Fitting a nanobody to a Xanthomonadales dehydratase

This site on a dehydratase from Xanthomonadales poses a problem of mixed chemistry. Acidic side chains and histidines lie among leucines and valines, on a helical stretch flanked by loops. A binder has to cover the greasy patches while offering partners to the polar groups it shields from water. The binder here is a nanobody, a single antibody domain. All structures and outcomes come from computing and comparing predicted interfaces, and none is measured.

Target sequence: MEFVVGHDHPSLPGHFPGRPLVPGVLVLDHVLAAIELRHGPLGALRLPQVKFASPLLPGEAARVELEGGAPRWRFRVLRDATLIASGEVVQS

Starting nanobody: QLQLVESGGGLVQAGGSLRLSCTASGSADIMGWFRQGPGKEREFVAVIFVDDGSTYYVDSVKGRFTISRDNAKNTLYLQMNSLKSEDTAVYYCAAKNLGELTWQYWGKGTRVTVSS

This is the structural model for those sequences.
Amino acid sequence: MEFVVGHDHPSLPGHFPGRPLVPGVLVLDHVLAAIELRHGPLGALRLPQVKFASPLLPGEAARVELEGGAPRWRFRVLRDATLIASGEVVQS
Amino acid sequence: QLQLVESGGGLVQAGGSLRLSCTASGSADIMGWFRQGPGKEREFVAVIFVDDGSTYYVDSVKGRFTISRDNAKNTLYLQMNSLKSEDTAVYYCAAKNLGELTWQYWGKGTRVTVSS
């Protein structure tokens, strides 16, 4: 699943004024959407491991890669070959 | 607290179209449509990330359904074309803010019945 955050996203100015990086929570919300698309609506979730390895800028294409299935998924978010974020989602 | 009110449901013949609306009492970061068919669990239909415009659809509705939003009216839409009997369900509008792990706000639903 691929996504691009627009340059004028309202969260960008409020999160990092003068330095428009895509907020990590927005990246994670795209990961959750990817899981729900493939595995249906989920109940309560936990994020026991999350690592943000590199920044993502508005306008850059990012890709969500998922492994596993209920109750545990591993995810990676990539810009081309560069790791943006990785971690686990666990269904409670 | 954010309130969501759906409208636009009804009875339609297979192959027909309907547009659902969801009026929100305020803004949210992520909005979506879910549905629950007779005797089935609630399922995901579509989501929109309000401010970047990203949209995602479950495979069974791709190419037939379009999620959109009118920011000025705080209104979410679901345009449903080429309806099938399998689309019969109560459709729910839902919303959440960034960083939330669950959908925080739900409408009461609007019923869509597709007859053959």

Numbering runs sequentially along each chain and follows no antibody scheme. At the start, binder Phe49 and Tyr56 lie against the target helix around His30 and Ala33. Binder Asp51 and Asp52 face the target's N-terminal loop, while Leu101, in the nanobody's third binding loop, meets target Leu45 and Leu47. Each round alters the best design so far, called the incumbent, and is compared with it.

The first round puts glutamate in place of binder Asp52, which rests against target Val5 and His9, and glutamine in place of Thr102, which touches target Ala44. Applied to the starting design, the pair is predicted to favor binding strongly, and both are carried forward. Glu52 hydrogen-bonds to target His30, Gln102 only grazes target Gly43 and Ala44, and binder Lys96 loses its salt bridge to target Asp29. Glutamate's extra methylene may supply the reach for the new bond, but neither substitution can be credited alone.

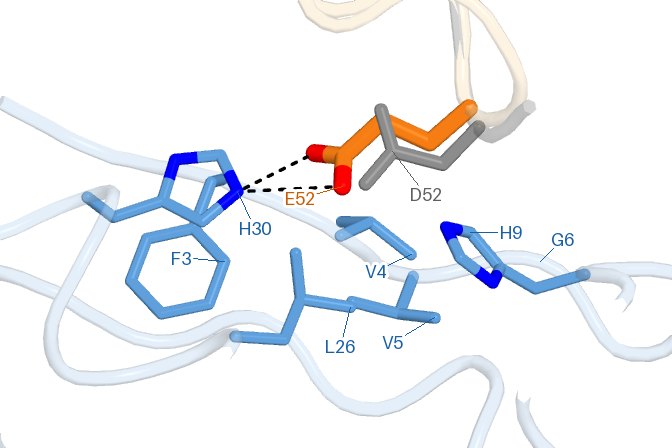
Glutamate in place of Asp52 near target Val5, His9 and His30, with the old side chain gray, the new one orange and target residues blue. In every panel, a dashed line is a polar contact in that particular model; some don't hold up in repeat predictions, and the text doesn't count them.

The next round tries alanine in place of binder Glu100, which brushes target Asp29 and Leu32. There is reason to expect that this makes binding stronger, and the variant becomes the incumbent. Ala100 has equally little contact, but binder Leu101 gains a backbone-to-backbone hydrogen bond with target Leu45, while binder Leu98 eases off target Leu26. Removing a negative charge near the target's aspartate plausibly relieves repulsion and lets the loop settle.

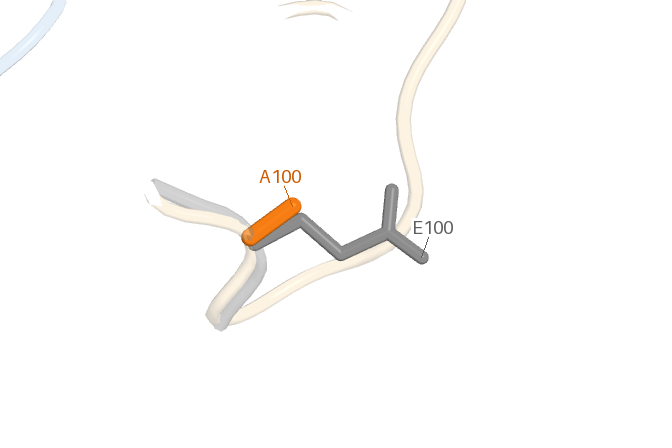
Alanine in place of Glu100, with no target residue close enough to be drawn.

The binder is now altered by aspartate in place of Glu52 and glutamate in place of Gly99. Glu52 touches target Val5 and His9 and bonds to His30, while the Gly99 backbone hydrogen-bonds to target Asp29. The predicted grip loosens greatly, so the incumbent stays. The variant cannot be placed reliably on the target, leaving no contacts to interpret, although a new carboxylate beside target Asp29 could well be repelled.

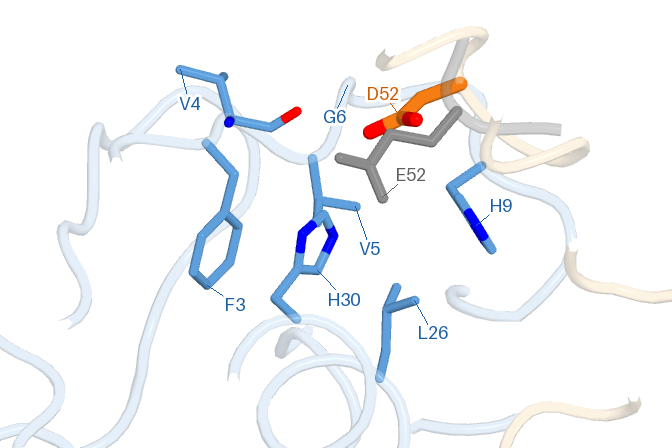
Aspartate in place of Glu52, laid onto the earlier design's pose near target Val5, His9 and His30.

Round four sets threonine in place of binder Ser54, which skims target Val4 and His30, and histidine in place of Leu98, which skims target Leu26 and Asp29. Computationally, this binder compares favorably with the incumbent, and both substitutions are kept. Thr54 sits against target His30, and His98 meets target Leu26 and hydrogen-bonds to Asp29. Binder Tyr56 gains target Ala33 as binder Phe49 loses target Leu26. Histidine's polar ring seems suited to a leucine beside an acid, though the threonine may also contribute.

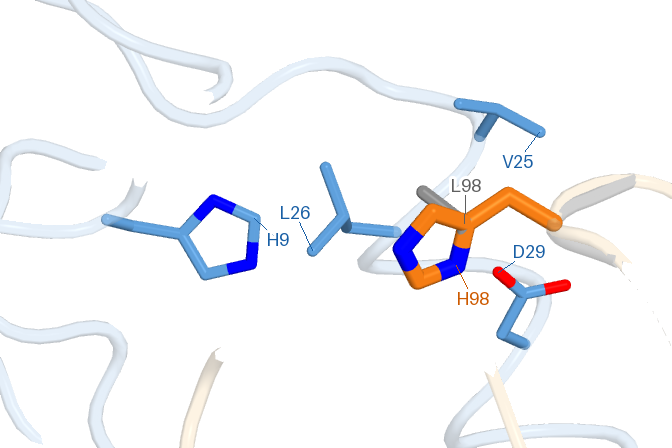
Histidine in place of Leu98, with target His9, Val25, Leu26 and Asp29.

Next come aspartate in place of binder Glu52, which touches target Val5 and bonds to His30, and serine in place of Thr54, which leans on that same histidine. The modelled complex binds less tightly than the incumbent's, and the pair is dropped. Asp52 touches target His9 and bonds to the backbone of Gly6, Ser54 bonds to the backbone of target Val4, and binder Tyr56 loses target Ala33. New hydrogen bonds to the loop apparently fail to repay the packing lost on the helix.

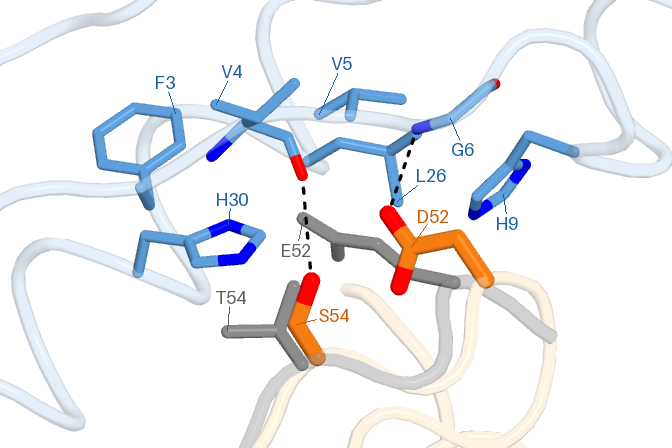
Aspartate in place of Glu52 and serine in place of Thr54, with target Val4, Gly6, His9 and His30.

Round six puts threonine in place of binder Asp51, which lies against target His9 and Pro10, and arginine in place of Tyr56, which spans target Met1, His30, Ala33 and Leu37 and hydrogen-bonds to His30. Applied to the incumbent, the pair is predicted to disfavor binding and is set aside. Thr51 keeps the same neighbors. Arg56 retains target Met1 and Leu37 and bonds to the backbone of Glu2, but gives up His30 and Ala33. A flexible, charged chain may cover the helix less well than a ring.

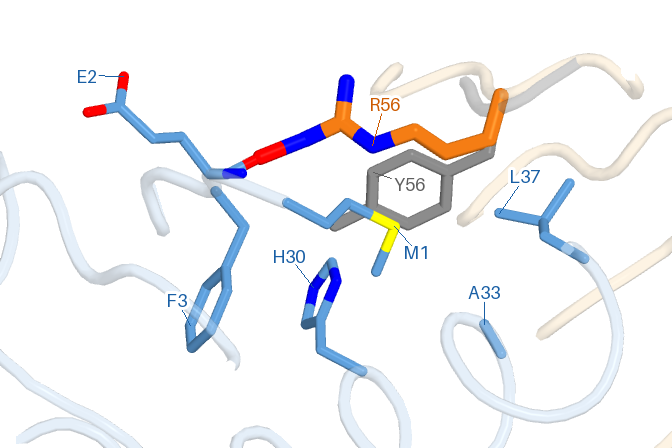
Arginine in place of Tyr56, with target Met1, Glu2, His30, Ala33 and Leu37.

The following round tries tyrosine in place of binder Glu52, the partner of target Val5 and His30. Binding is expected to be weaker, so glutamate remains. Tyr52 preserves the valine contact and the hydrogen bond, and adds packing against target His9 and His30. These contacts do not explain the loss, a reminder that touching more surface need not help.

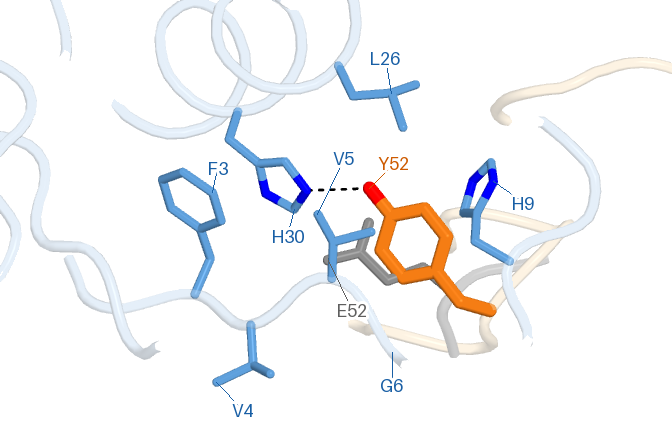
Tyrosine in place of Glu52, with target Val5, His9 and His30.

The binder is then altered by glycine in place of Asp51, which touches target His9 and Pro10, and aspartate in place of Glu52, which engages target Val5 and His30. Its computed grip stays about as it was, and the incumbent holds. Gly51 scarcely reaches the target, while Asp52 meets target His9 and bonds to the backbone of Gly6. Binder His98 shifts from target Leu26 to His9, and binder Phe49 picks up that leucine. Either the lost contacts matter little or the rearrangement offsets them.

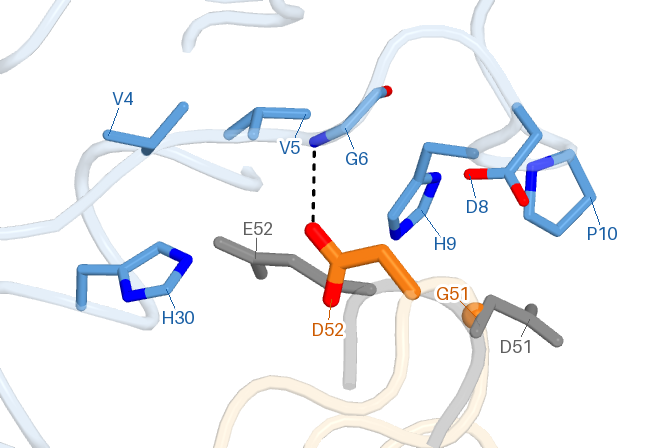
Glycine in place of Asp51 and aspartate in place of Glu52, with target Gly6, His9, Pro10 and His30.

Round nine brings isoleucine in place of binder Asp51, beside target His9 and Pro10, and phenylalanine in place of Leu101, which nestles against target Leu45 and Leu47 and bonds to the Leu45 backbone. The predicted complex binds far less tightly, and neither is kept. Both positions retain their contacts and Phe101 adds target Leu32, though binder Glu52 loses target Val5. The ring may be too bulky, or isoleucine may suit its spot poorly, and this round cannot separate the two.

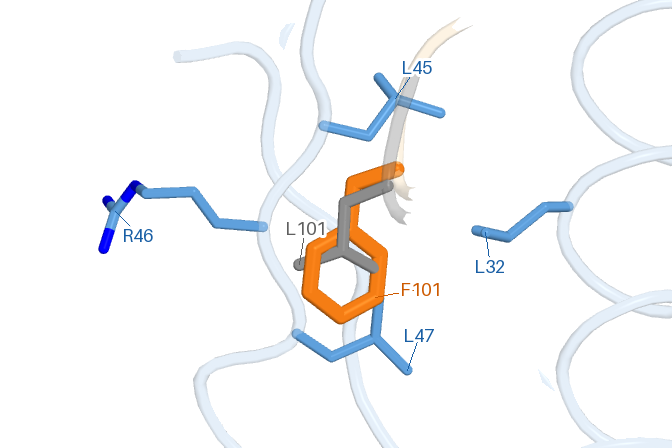
Phenylalanine in place of Leu101, with target Leu32, Leu45, Arg46 and Leu47.

Next is asparagine in place of binder Ile30, which rests against target Asp29. Applied to the incumbent, it disfavors binding in the prediction and is dropped. Asn30 hardly touches the aspartate. An amide could in principle hydrogen-bond to that acid, but here it seems to surrender isoleucine's packing for nothing in return.

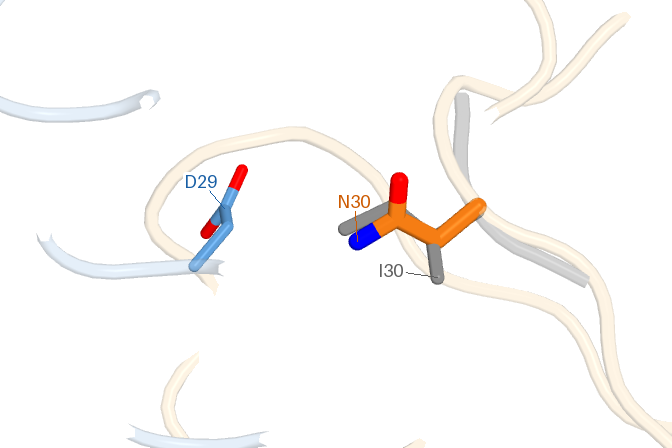
Asparagine in place of Ile30, with target Asp29.

Round eleven tries asparagine in place of binder Gly99, whose backbone bonds to target Asp29. There is reason to expect weaker binding, and glycine stays. Asn99 keeps the bond and adds contact with target Val25, so the contacts alone offer no explanation. The loop may need a backbone shape, or a close approach to the helix, that comes most easily without a side chain.

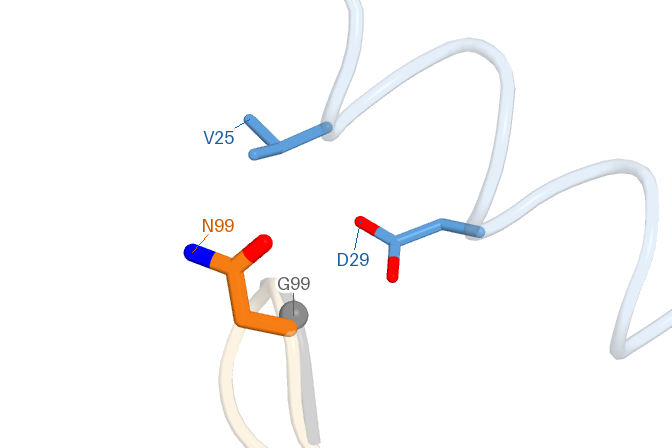
Asparagine in place of Gly99, with target Val25 and Asp29.

The binder is next altered by tyrosine in place of Thr54, which sits against target His30. Its modelled grip loosens sharply, and threonine is retained. Tyr54 lies on target Phe3 and Val4 instead, bonding to the valine's backbone. Binder Glu52 trades target Val5 for His9 and Leu26, and binder His98 loses that leucine. The large ring probably cannot fit where threonine does and unsettles its neighbors.

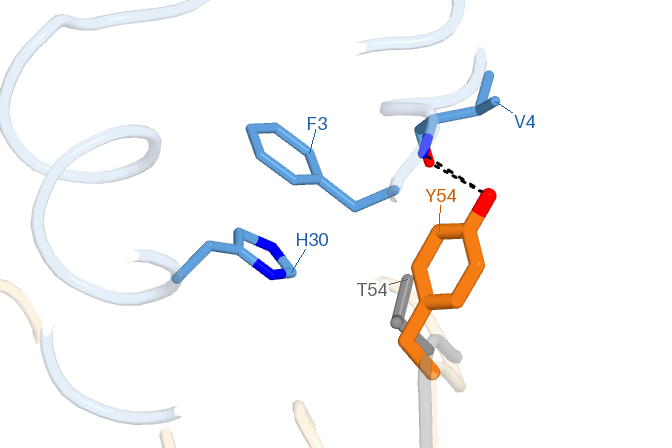
Tyrosine in place of Thr54, with target Phe3, Val4 and His30.

Round thirteen combines phenylalanine in place of binder Tyr56, which bonds to target His30 and also covers Met1, Ala33 and Leu37, with leucine in place of Gly99, the backbone partner of target Asp29. Computationally, this binder compares very unfavorably with the incumbent and is set aside. Phe56 gains target Glu2 but loses Ala33 and, lacking a hydroxyl, the hydrogen bond. Leu99 keeps its backbone bond and meets target Val25 and Leu28, while binder Glu52 and Thr54 lose packing. Both the missing hydroxyl and the added bulk are plausible costs.

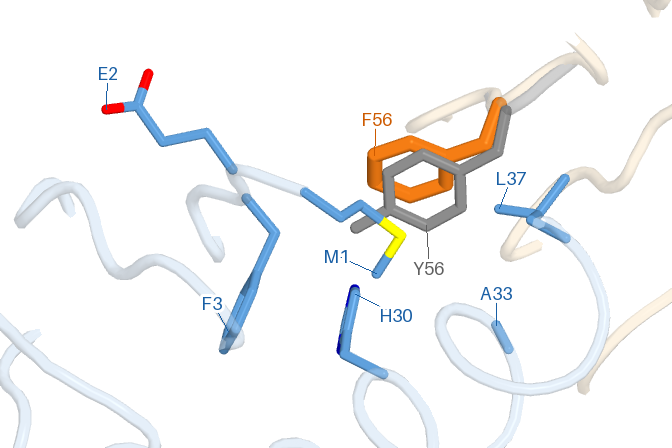
Phenylalanine in place of Tyr56, with target Met1, Glu2, His30, Ala33 and Leu37.

Then comes lysine in place of binder Gly99, again at the backbone bond to target Asp29. The complex is predicted to bind less tightly, so the incumbent stands. Lys99 keeps that bond and touches target Val25, but forms no salt bridge with the aspartate. Since even a complementary charge fares poorly, the likely difficulty is having a side chain here at all.

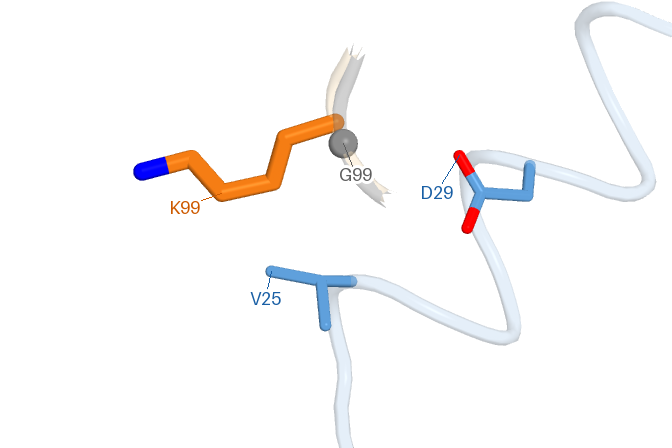
Lysine in place of Gly99, with target Val25 and Asp29.

Round fifteen makes a single substitution, aspartate in place of binder Glu52, which touches target Val5 and bonds to His30. Applied to the incumbent, it is predicted to be roughly neutral, and glutamate stays. Asp52 exchanges those contacts for target His9, and binder Phe49 takes over target Leu26 from binder His98. Glutamate's hydrogen bond thus seems dispensable in this setting. By inference, the losses in rounds three and five owe more to binder Glu99 and Ser54.

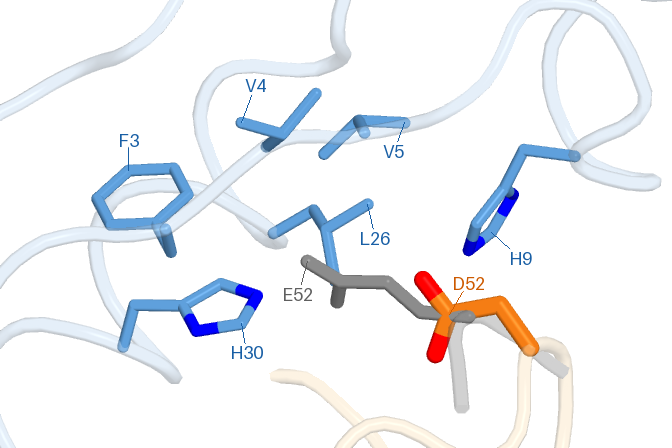
Aspartate in place of Glu52, with target Val5, His9, Leu26 and His30.

The next round puts leucine in place of binder Phe49, which covers target Asp29, His30 and Ala33, and isoleucine in place of Leu101, which adjoins target Leu45 and Leu47. The pair is expected to weaken binding and is dropped. Leu49 keeps only target His30. Ile101 touches target Leu45, Arg46 and Leu47 but lacks the backbone bond to Leu45, and binder Gln102 slips off target Ala44. Branching close to the backbone may disturb the pairing of these loops.

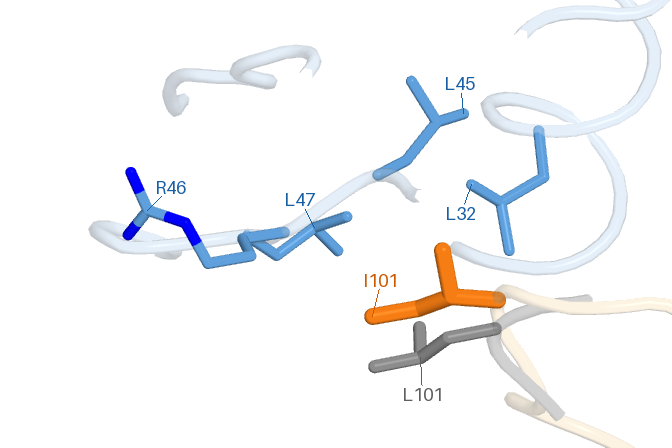
Isoleucine in place of Leu101, with target Leu32, Leu45, Arg46 and Leu47.

The binder is now altered only by leucine in place of Phe49, the ring over target Asp29, His30 and Ala33. Its predicted grip is essentially unchanged, and the incumbent remains. Leu49 again keeps just target His30, but binder His98 gains packing against target Asp29 and binder Leu101 against target Leu32, perhaps in compensation. This points to Ile101 as the likelier cost in the preceding round.

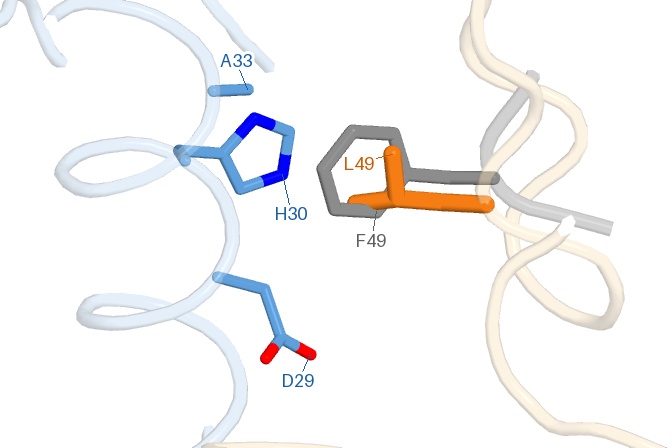
Leucine in place of Phe49, with target Asp29, His30 and Ala33.

Round eighteen sets asparagine in place of binder Phe49, on that same stretch of helix, and threonine in place of Asp51, beside target His9 and Pro10. Computationally, this variant binds far less well than the incumbent and is not kept. Asn49 makes only glancing contact, while Thr51 hydrogen-bonds to target His9 and touches Pro10. Lost hydrophobic cover on the helix is a plausible cause, though Thr51 is never tested alone.

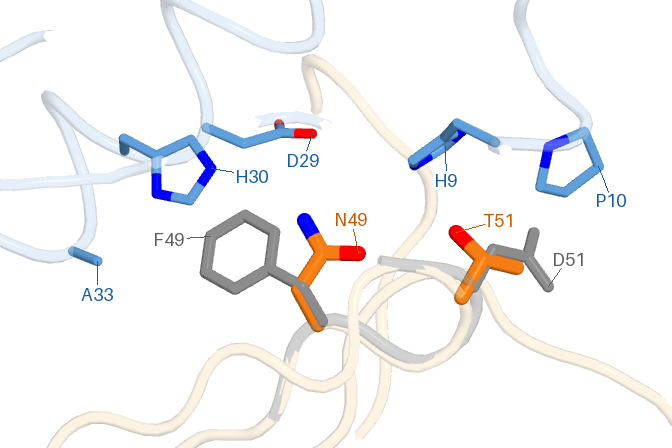
Asparagine in place of Phe49 and threonine in place of Asp51, with target His9, Pro10, Asp29, His30 and Ala33.

Round nineteen pairs tyrosine in place of binder Glu52, which engages target Val5 and His30, with glycine in place of Gln102, which now rests on target Ala44. The modelled complex binds far less tightly, and the incumbent stays. Tyr52 makes the same contacts as in round seven, and Gly102 merely brushes target Gly43. Binder Thr54 loses target His30, and binder Tyr56 loses target Ala33. The drop exceeds that for tyrosine alone, suggesting that the glutamine side chain contributes.

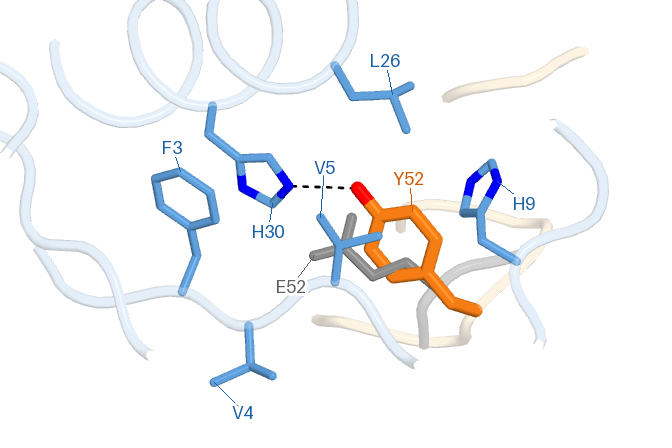
Tyrosine in place of Glu52, with target Val5, His9, Leu26 and His30.

The best design overall is the incumbent from round four, which differs from the start by Glu52, Thr54, His98, Ala100 and Gln102. It is predicted to bind far better than the starting nanobody, and its interface is modelled with confidence.

Final nanobody: QLQLVESGGGLVQAGGSLRLSCTASGSADIMGWFRQGPGKEREFVAVIFVDEGTTYYVDSVKGRFTISRDNAKNTLYLQMNSLKSEDTAVYYCAAKNHGALQWQYWGKGTRVTVSS

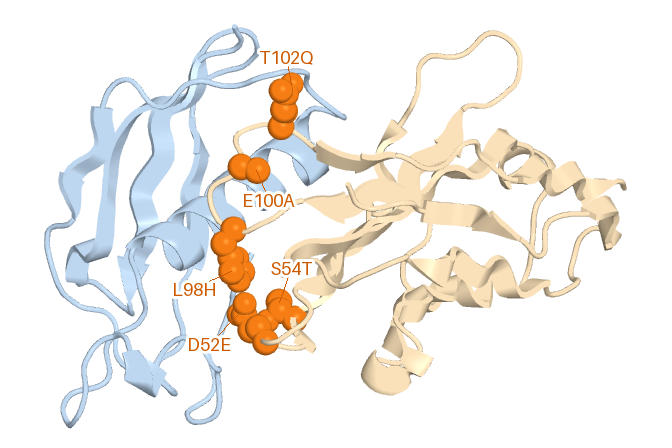
The whole final complex, with the target pale blue, the binder pale orange and the side chains that differ from the start as orange spheres.

The predictions favor a binder that covers the target helix while pairing with its polar groups. Around target His30, that means tyrosine at binder position 56, offering both a ring and a hydroxyl, and a compact threonine at 54. Binder position 49 accepts hydrophobic phenylalanine or leucine, and 52 accepts either acidic residue. Around target Asp29, the favored binder has isoleucine at 30, histidine at 98, glycine at 99 and a small, uncharged alanine at 100. Against the target loop from Ala44 to Leu47, it has leucine at 101, with its backbone bond intact, and glutamine at 102. The evidence for binder positions 56, 98, 101 and 102 comes from paired substitutions and is less certain, and the needs of 51 remain unresolved.

The predictions argue against glutamate near target Asp29, any of the side chains tried at binder position 99, tyrosine at 52 or 54, and asparagine at 30 and probably at 49. On this surface they favor side chains that fit the space and leave their neighbors' packing intact, and they often give no reward for an extra contact or hydrogen bond.